Biochemist: The target is nascent polypeptide-associated complex protein: MLGGMNPAKMQGMMKKMGISQTPLNVRRVVFEMDDTNLVINDPQVLKVMMQGQETYQVTGEAEEESSEDFSEDDVSMVKEQTGKSEDEVRSALEETEGDIAEAIMKLKA

The starting nanobody, numbered sequentially, is: QVQLVESGGGLVQPGGSLRLSCAASGFVSSIVETNWYRQVPGQGLEWVTSIKKDGRTFYADSVKGRFTVSRDNPKSTVSLQMNSLKPEDTGVYYCMALVYIDRLTEHWGQGTQVTVSS

Co-folded model of the target and the binder:
Amino acid sequence: MLGGMNPAKMQGMMKKMGISQTPLNVRRVVFEMDDTNLVINDPQVLKVMMQGQETYQVTGEAEEESSEDFSEDDVSMVKEQTGKSEDEVRSALEETEGDIAEAIMKLKA
Amino acid sequence: QVQLVESGGGLVQPGGSLRLSCAASGFVSSIVETNWYRQVPGQGLEWVTSIKKDGRTFYADSVKGRFTVSRDNPKSTVSLQMNSLKPEDTGVYYCMALVYIDRLTEHWGQGTQVTVSS
Repeated sequence: MLGGMNPAKMQGMMKKMGISQTPLNVRRVVFEMDDTNLVINDPQVLKVMMQGQETYQVTGEAEEESSEDFSEDDVSMVKEQTGKSEDEVRSALEETEGDIAEAIMKLKA
Repeated sequence: QVQLVESGGGLVQPGGSLRLSCAASGFVSSIVETNWYRQVPGQGLEWVTSIKKDGRTFYADSVKGRFTVSRDNPKSTVSLQMNSLKPEDTGVYYCMALVYIDRLTEHWGQGTQVTVSS
């Protein structure tokens, strides 16, 4: 019967065993992999310290994201702002690694 | 309509640090990118750093490793931490927000003076 143990006492027992858990307020987790990225928006993240070893538990729905540093929305915004072709806009965004303001500056030069 | 106010400029000795702030008000949820530029005496406007809505950051080569841009979403504020300042960093620093509602528009702050001098 584990009834009657409050959360503070439970946490104290875990710390005595060398385990601590700290919730982190995280909006986004990105796993940068060789071919693609995995993105978890609004994840639940728990930092776990165990015997001096630091680990992170991430819970949430992962979505694959292209390796490109910009979105189709970025392309549309820059194309509208500059009047340049889609190919020119994509080239500029690639050169600036997704920086919108710098892509616009390059295209207007 | 978005309005930007810079603060935190001042006089500092070489090797020192300053933290600039850019406080945004108005349609702040429509900001897609916030940028820092500087006007160096005798030169044109120079791009310094950018931070996208998704948190991605970009730096000019001249400031990489010394400057850090960050965002405090609850306060609608973008900060620029400037470390290891050099005399060539002297200038008027402006923040600029790219705002997208029905089209992209640029919104500029008034600028804040940074002077790095013995």

Structural biologist: Every structure and binding effect here is a computed prediction, not a measurement.

Biochemist: The first mutant has Ser50→Asp, Phe58→Leu, Tyr100→Phe and Asp102→Tyr. On the target, Ser50 hydrogen-bonds to Asp99, Phe58 lies against residues 97–99, Tyr100 touches Met77 and Asp102 grazes Glu80. Does this favour binding or disfavour it?

Structural biologist: The prediction strongly disfavours it, and gives no reliable pose. A carboxylate facing target Asp99 may be repelled, though any of the four could contribute. The starting design remains the reference, our best so far.

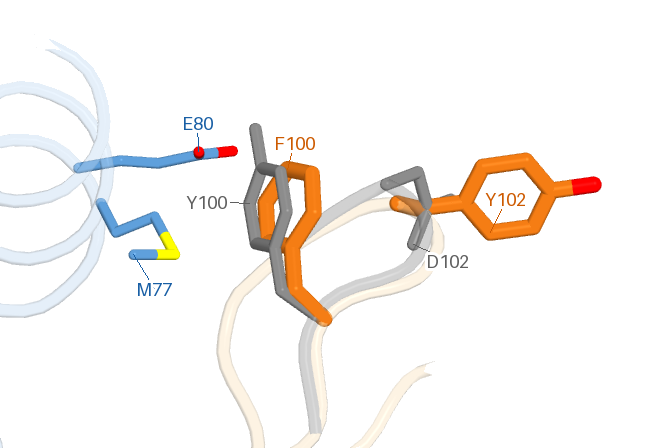
Tyr100→Phe and Asp102→Tyr overlaid on the earlier pose, with old side chains gray, new ones orange, and target Met77 and Glu80 blue. The close-ups each come from a single predicted structure, whose polar contacts are dashed; a bond that most other predictions lack is treated as absent in the text.

Biochemist: Take Glu33→Gln, Ser50→Arg, Asp54→Tyr and Tyr100→Lys. Glu33, in CDR1, sits against the target's like-charged Asp99, while Asp54 has no steady partner. Harmful or helpful?

Structural biologist: Helpful, as modelled, so this becomes the reference. The pose shifts, and framework contacts with the target are lost. Gln33 hydrogen-bonds to target Asp99, Arg50 forms a salt bridge with it, and Lys100 forms one with target Glu80. Removing two acids and adding two bases probably suits this acidic surface.

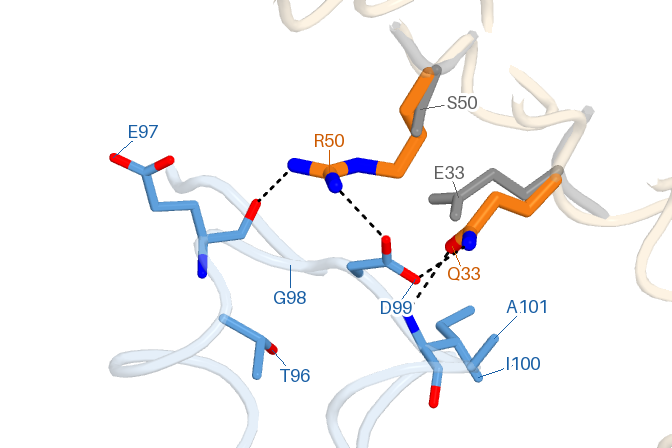
Glu33→Gln and Ser50→Arg near target residues 96–101, with the old binder overlaid on the new pose.

Biochemist: Now Val32→Ala, Arg50→Pro, Phe58→Tyr and Leu104→Phe. Val32 and Leu104 both touch target Met77, and Phe58 rests on target Asp69. Does this mutant bind more tightly than the reference?

Structural biologist: No; predicted binding is far weaker, with no dependable pose. Proline cannot make Arg50's salt bridge and may distort the strand, but its share is unknown.

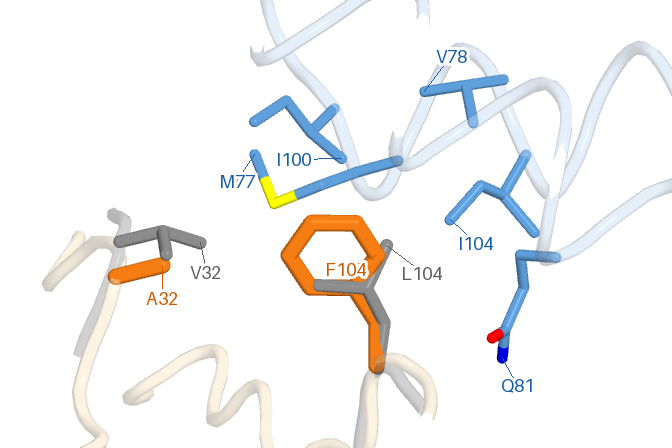
Leu104→Phe and Val32→Ala overlaid on the earlier pose, near target Met77, Gln81 and Ile104.

Biochemist: How does Arg50→Ser, Lys52→Arg, Lys100→Tyr and Arg103→Lys fare? The first three pair with target Asp99, Asp74 and Glu80 respectively; Arg103 brushes target Gln81.

Structural biologist: It is predicted to fare worse. Arg52 keeps its salt bridge, but Ser50 hardly reaches its partner and Tyr100 offers a hydrogen bond instead. Losing two charge pairs is a plausible cost, though Arg52 may also matter.

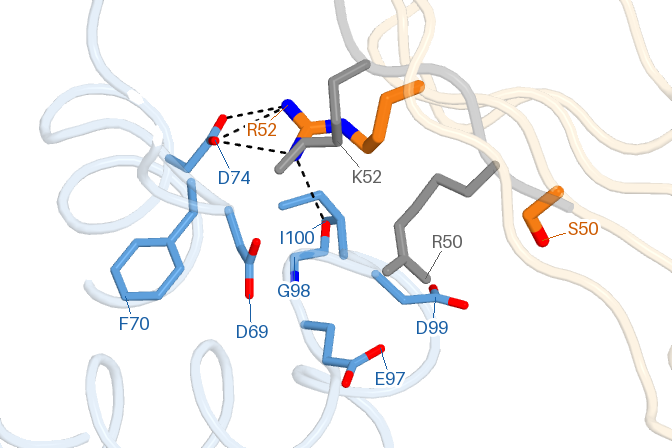
Lys52→Arg and Arg50→Ser near target Asp69, Asp74 and Asp99.

Biochemist: I need a binder at least as good as the reference. Leu104, in CDR3, packs against target Met77, Gln81 and Ile104. Does Leu104→Tyr clear that bar?

Structural biologist: Yes, it roughly matches it in the prediction, and the reference stays. Tyrosine touches more of the target and hydrogen-bonds to its Asp74, but binder Lys52 loses its salt bridge there, and Lys100 switches from target Glu80 to Asp73. Gains and losses seem to cancel.

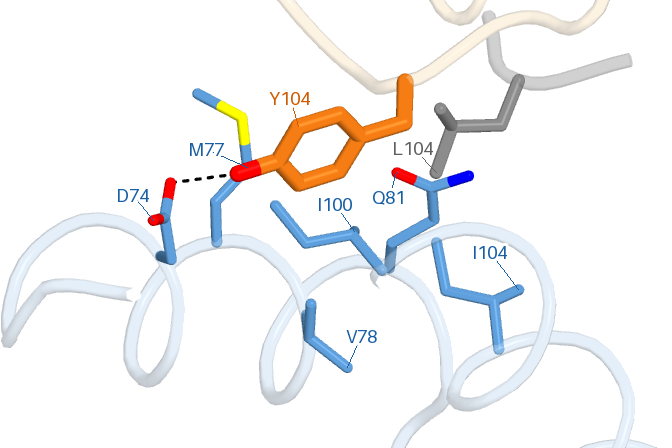
Leu104→Tyr among target Asp74, Met77, Val78, Gln81 and Ile104.

Biochemist: Tell me whether Asn35→Gln, Tyr54→His, Phe58→Leu and Leu98→Ala affect binding. On the target, Asn35 hydrogen-bonds to Asp99, Tyr54 grazes Glu32 and Asn37, Phe58 touches Asp69, and Leu98 covers Ile100 and Ala101.

Structural biologist: They seem to: computed binding weakens sharply, and no clear pose emerges. Alanine may leave that hydrophobic patch uncovered, although it isn't tested alone.

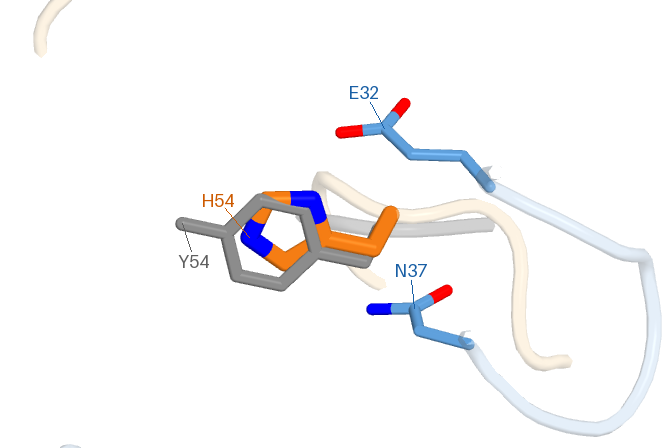
Tyr54→His overlaid on the earlier pose, near target Glu32 and Asn37.

Biochemist: What about Asn35→Ser, Arg56→Lys, Phe58→Asn and Leu104→Ile? Arg56, in CDR2, pairs with target Asp69 and bonds to the neighbouring backbone. Is binding favoured or disfavoured?

Structural biologist: Favoured, by prediction, making this the reference. Lys56 keeps the salt bridge and Ile104 keeps leucine's contacts, while Ser35 and Asn58 touch little. Binder Tyr54 now rests on target Ser71, and Arg50 gains a backbone bond to target Thr96. CDR2 may seat better, but no single replacement can be credited.

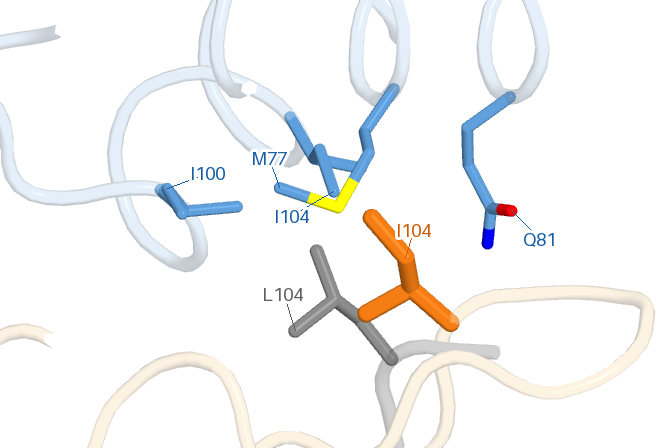
Leu104→Ile beside target Met77, Gln81, Ile100 and Ile104.

Biochemist: Lys53, in CDR2, has no steady target contact. Is Lys53→Gly harmful or helpful?

Structural biologist: Helpful in the model, and it is carried forward. Glycine touches nothing either, though binder Gln33 gains packing against target Ile100. The contacts don't really explain it; perhaps glycine eases the loop's turn.

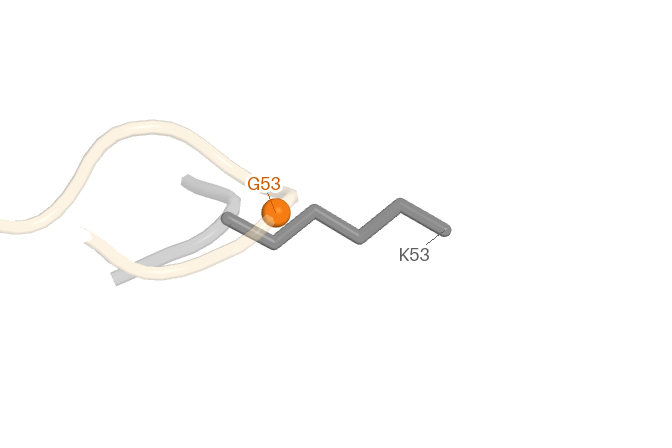
Lys53→Gly, with no target residue close enough to draw.

Biochemist: Leu98, in CDR3, lies on target Ile100 and Ala101. Does Leu98→Gly bind more tightly?

Structural biologist: No; binding is expected to be much weaker. Glycine loses both contacts, and binder Ile104 stops packing against target Gln81. Leucine probably supplies hydrophobic burial that the small gains elsewhere cannot replace.

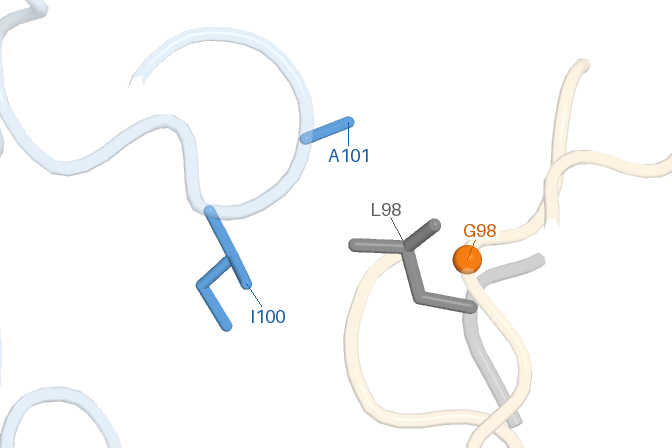
Leu98→Gly beside target Ile100 and Ala101.

Biochemist: How does Val32→Arg, Lys52→His, Ile104→Asp and Glu106→Asn fare? Val32 and Ile104 touch target Met77, Lys52 pairs with target Asp74, and Glu106 skims target Ala101.

Structural biologist: Far worse in the prediction, without a trustworthy pose. Charges on a hydrophobic patch are likely costly, and a mostly neutral histidine is a poor substitute for lysine.

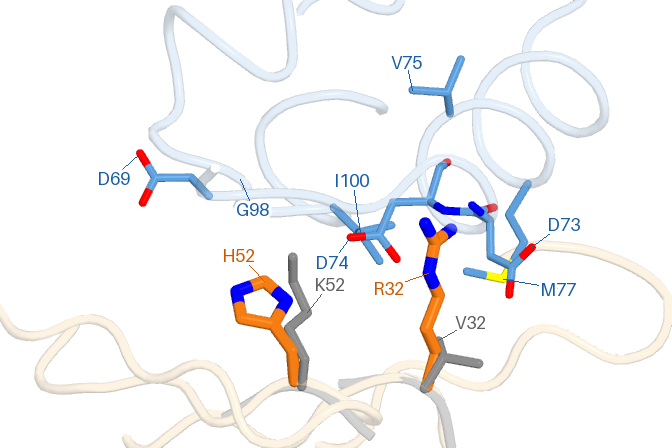
Val32→Arg and Lys52→His overlaid on the earlier pose, near target Asp74, Met77 and Ile100.

Biochemist: Besides that salt bridge, Lys52 bonds to the backbone of target Asp69 and Gly98 and touches target Ile100. Is Lys52→Arg alone at least as good as the reference?

Structural biologist: No, it is predicted to fall far short. Arginine keeps those contacts, but binder Tyr54 loses target Ser71 and Gln33 loses its packing against target Ile100. The bulkier head may displace its neighbours, so charge alone seems insufficient.

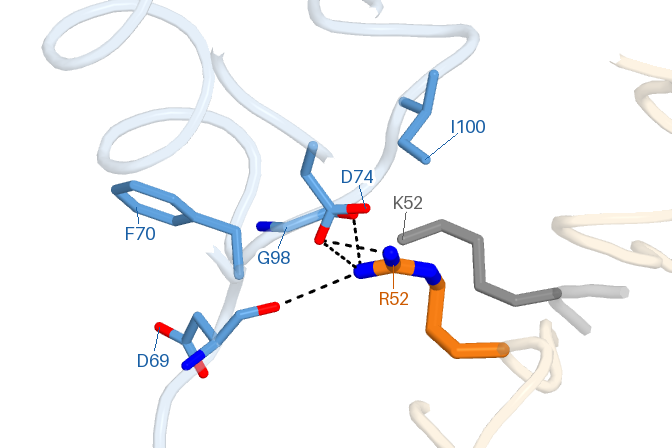
Lys52→Arg among target Asp69, Asp74, Gly98 and Ile100.

Biochemist: Do Arg50→Ser, Gly53→Lys, Tyr54→Asn and Ile104→Leu affect binding? Arg50 pairs with target Asp99, and Tyr54 now stacks against and hydrogen-bonds to target Ser71 and Asp74.

Structural biologist: They seem to: modelled binding weakens. Ser50 manages only a hydrogen bond, Asn54 loses both partners, and Leu104 no longer reaches target Ile104. Restoring Lys53 also undoes an earlier gain, so the cost is probably shared.

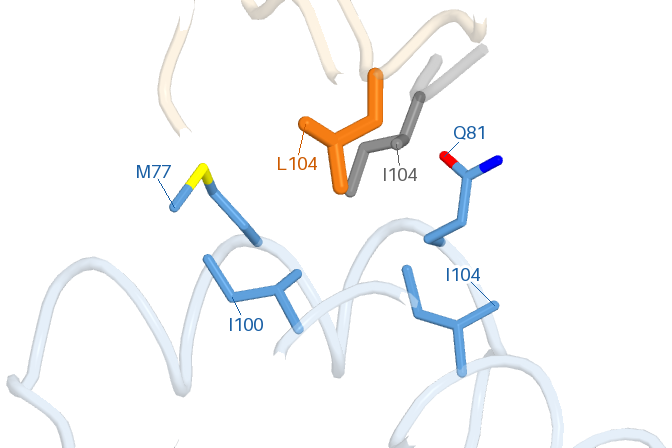
Ile104→Leu near target Met77, Gln81, Ile100 and Ile104.

Biochemist: Consider Met96→Leu, Leu98→Phe, Arg103→Thr and Ile104→Ser, all in CDR3. Leu98 and Ile104 pack against the target's helices, which the other two only graze. Do these favour binding?

Structural biologist: They are predicted to disfavour it heavily, and the pose is uncertain. Serine gives up hydrophobic surface, and phenylalanine may not fit leucine's space.

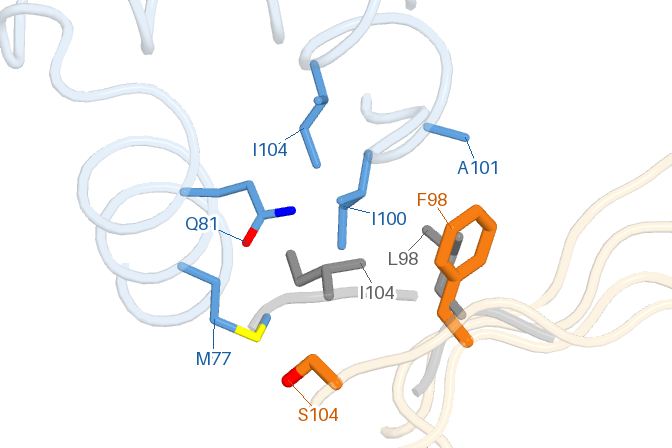
Ile104→Ser and Leu98→Phe overlaid on the earlier pose, near target Met77, Ile100 and Ala101.

Biochemist: Val32, in CDR1, touches target Met77. Is Val32→Met harmful or helpful?

Structural biologist: Harmful, as computed, even though methionine keeps that contact and adds target Ile100. The contacts don't account for it; compact valine may simply fit with less strain.

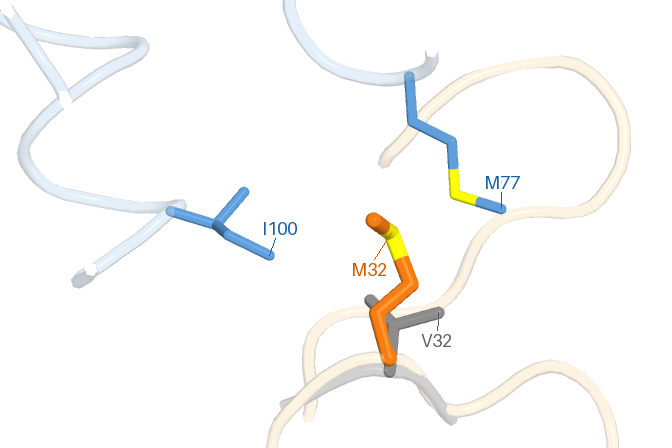
Val32→Met beside target Met77 and Ile100.

Biochemist: Next, Val32→Tyr, Tyr54→Asp, Lys100→Pro and Asp102→Glu. Tyr54 bonds to target Asp74, and Lys100 spans target Met77 and Glu80. Is binding tighter?

Structural biologist: No; the prediction is far weaker. Tyr32 still touches target Met77, but Asp54 only brushes target Ser71, and Pro100 and Glu102 have no steady partners. Losing a salt bridge while adding an acid near the target's acidic loop probably hurts.

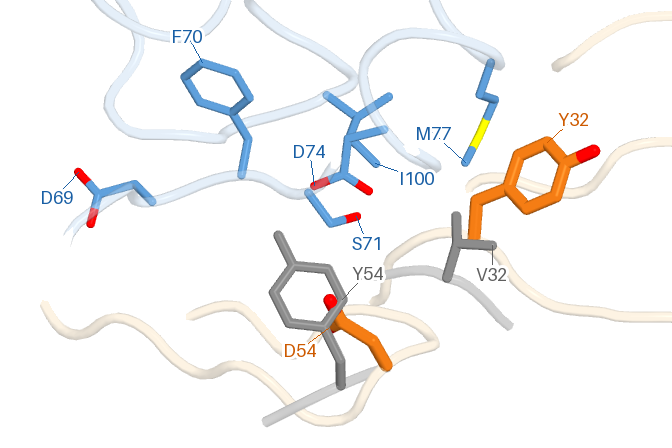
Tyr54→Asp and Val32→Tyr near target Ser71, Asp74 and Met77.

Biochemist: How does Val32→Thr, Arg50→His, Leu98→Tyr and Lys100→Asp fare? Two of the old residues make hydrophobic contacts, and two pair with target Asp99 and Glu80.

Structural biologist: It is expected to fare much worse, with no convincing pose. Both salt bridges are probably lost, and the new aspartate would face target Glu80.

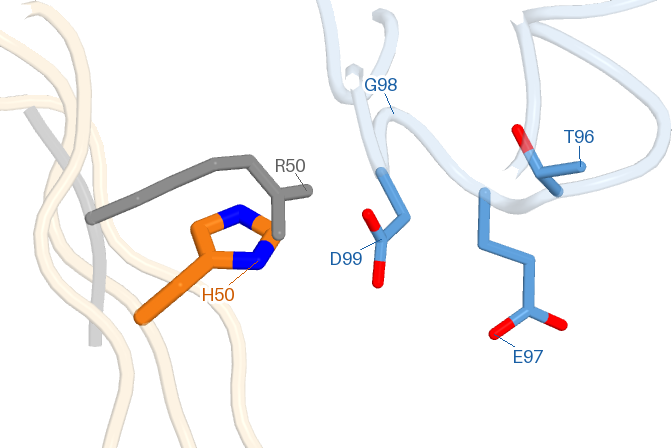
Arg50→His near target Thr96, Glu97, Gly98 and Asp99.

Biochemist: Take Val32→Pro, Lys56→Arg, Leu98→Tyr and Arg103→Lys. On the target, the old residues meet Met77, Asp69, Ile100 and, marginally, Gln81 respectively. Does this match the reference?

Structural biologist: No, it falls far short in the prediction, with no settled pose. Proline may distort CDR1 and tyrosine may crowd target Ile100, but neither is isolated.

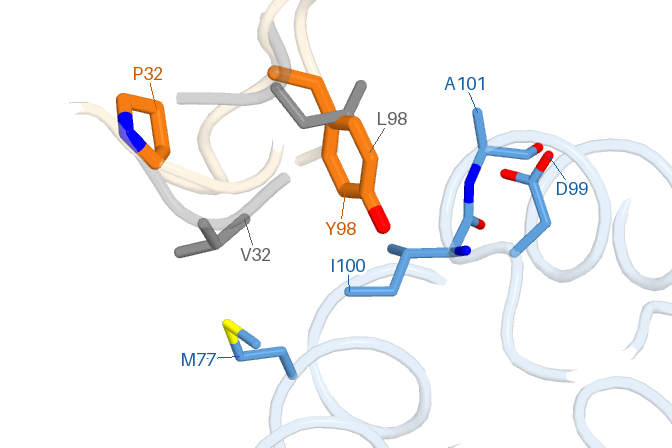
Leu98→Tyr and Val32→Pro overlaid on the earlier pose, near target Met77, Ile100 and Ala101.

Biochemist: Which design is best overall?

Structural biologist: The one carrying Glu33→Gln, Asn35→Ser, Ser50→Arg, Lys53→Gly, Asp54→Tyr, Arg56→Lys, Phe58→Asn, Tyr100→Lys and Leu104→Ile. It is predicted to bind far better than the start, with a moderately confident interface: QVQLVESGGGLVQPGGSLRLSCAASGFVSSIVQTSWYRQVPGQGLEWVTRIKGYGKTNYADSVKGRFTVSRDNPKSTVSLQMNSLKPEDTGVYYCMALVKIDRITEHWGQGTQVTVSS

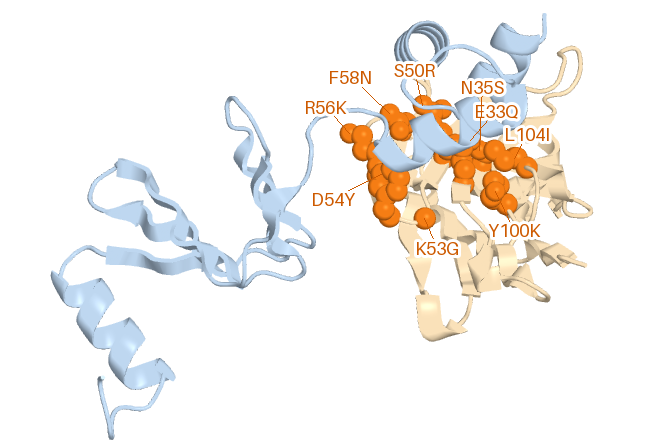
The final complex, target pale blue and binder pale orange, with side chains that differ from the start as orange spheres.

Biochemist: So what does this target want?

Structural biologist: The predictions favour positive charges around a hydrophobic centre. Binder Arg50, Lys52, Lys56 and Lys100 pair with target Asp99, Asp74, Asp69 and Glu80 respectively. Neutral Gln33, Tyr54 and Asn58 add hydrogen bonds to target acids, and glycine is preferred to lysine at binder position 53. In the centre, binder Val32, Leu98 and Ile104 cover target Met77, Ile100, Ala101 and Ile104.

Single replacements argue against arginine at 52, glycine at 98 and methionine at 32, while 104 tolerates tyrosine. Combined mutants suggest, less firmly, avoiding acids opposite the target's own, prolines at contact positions, and charged or small polar side chains in the centre.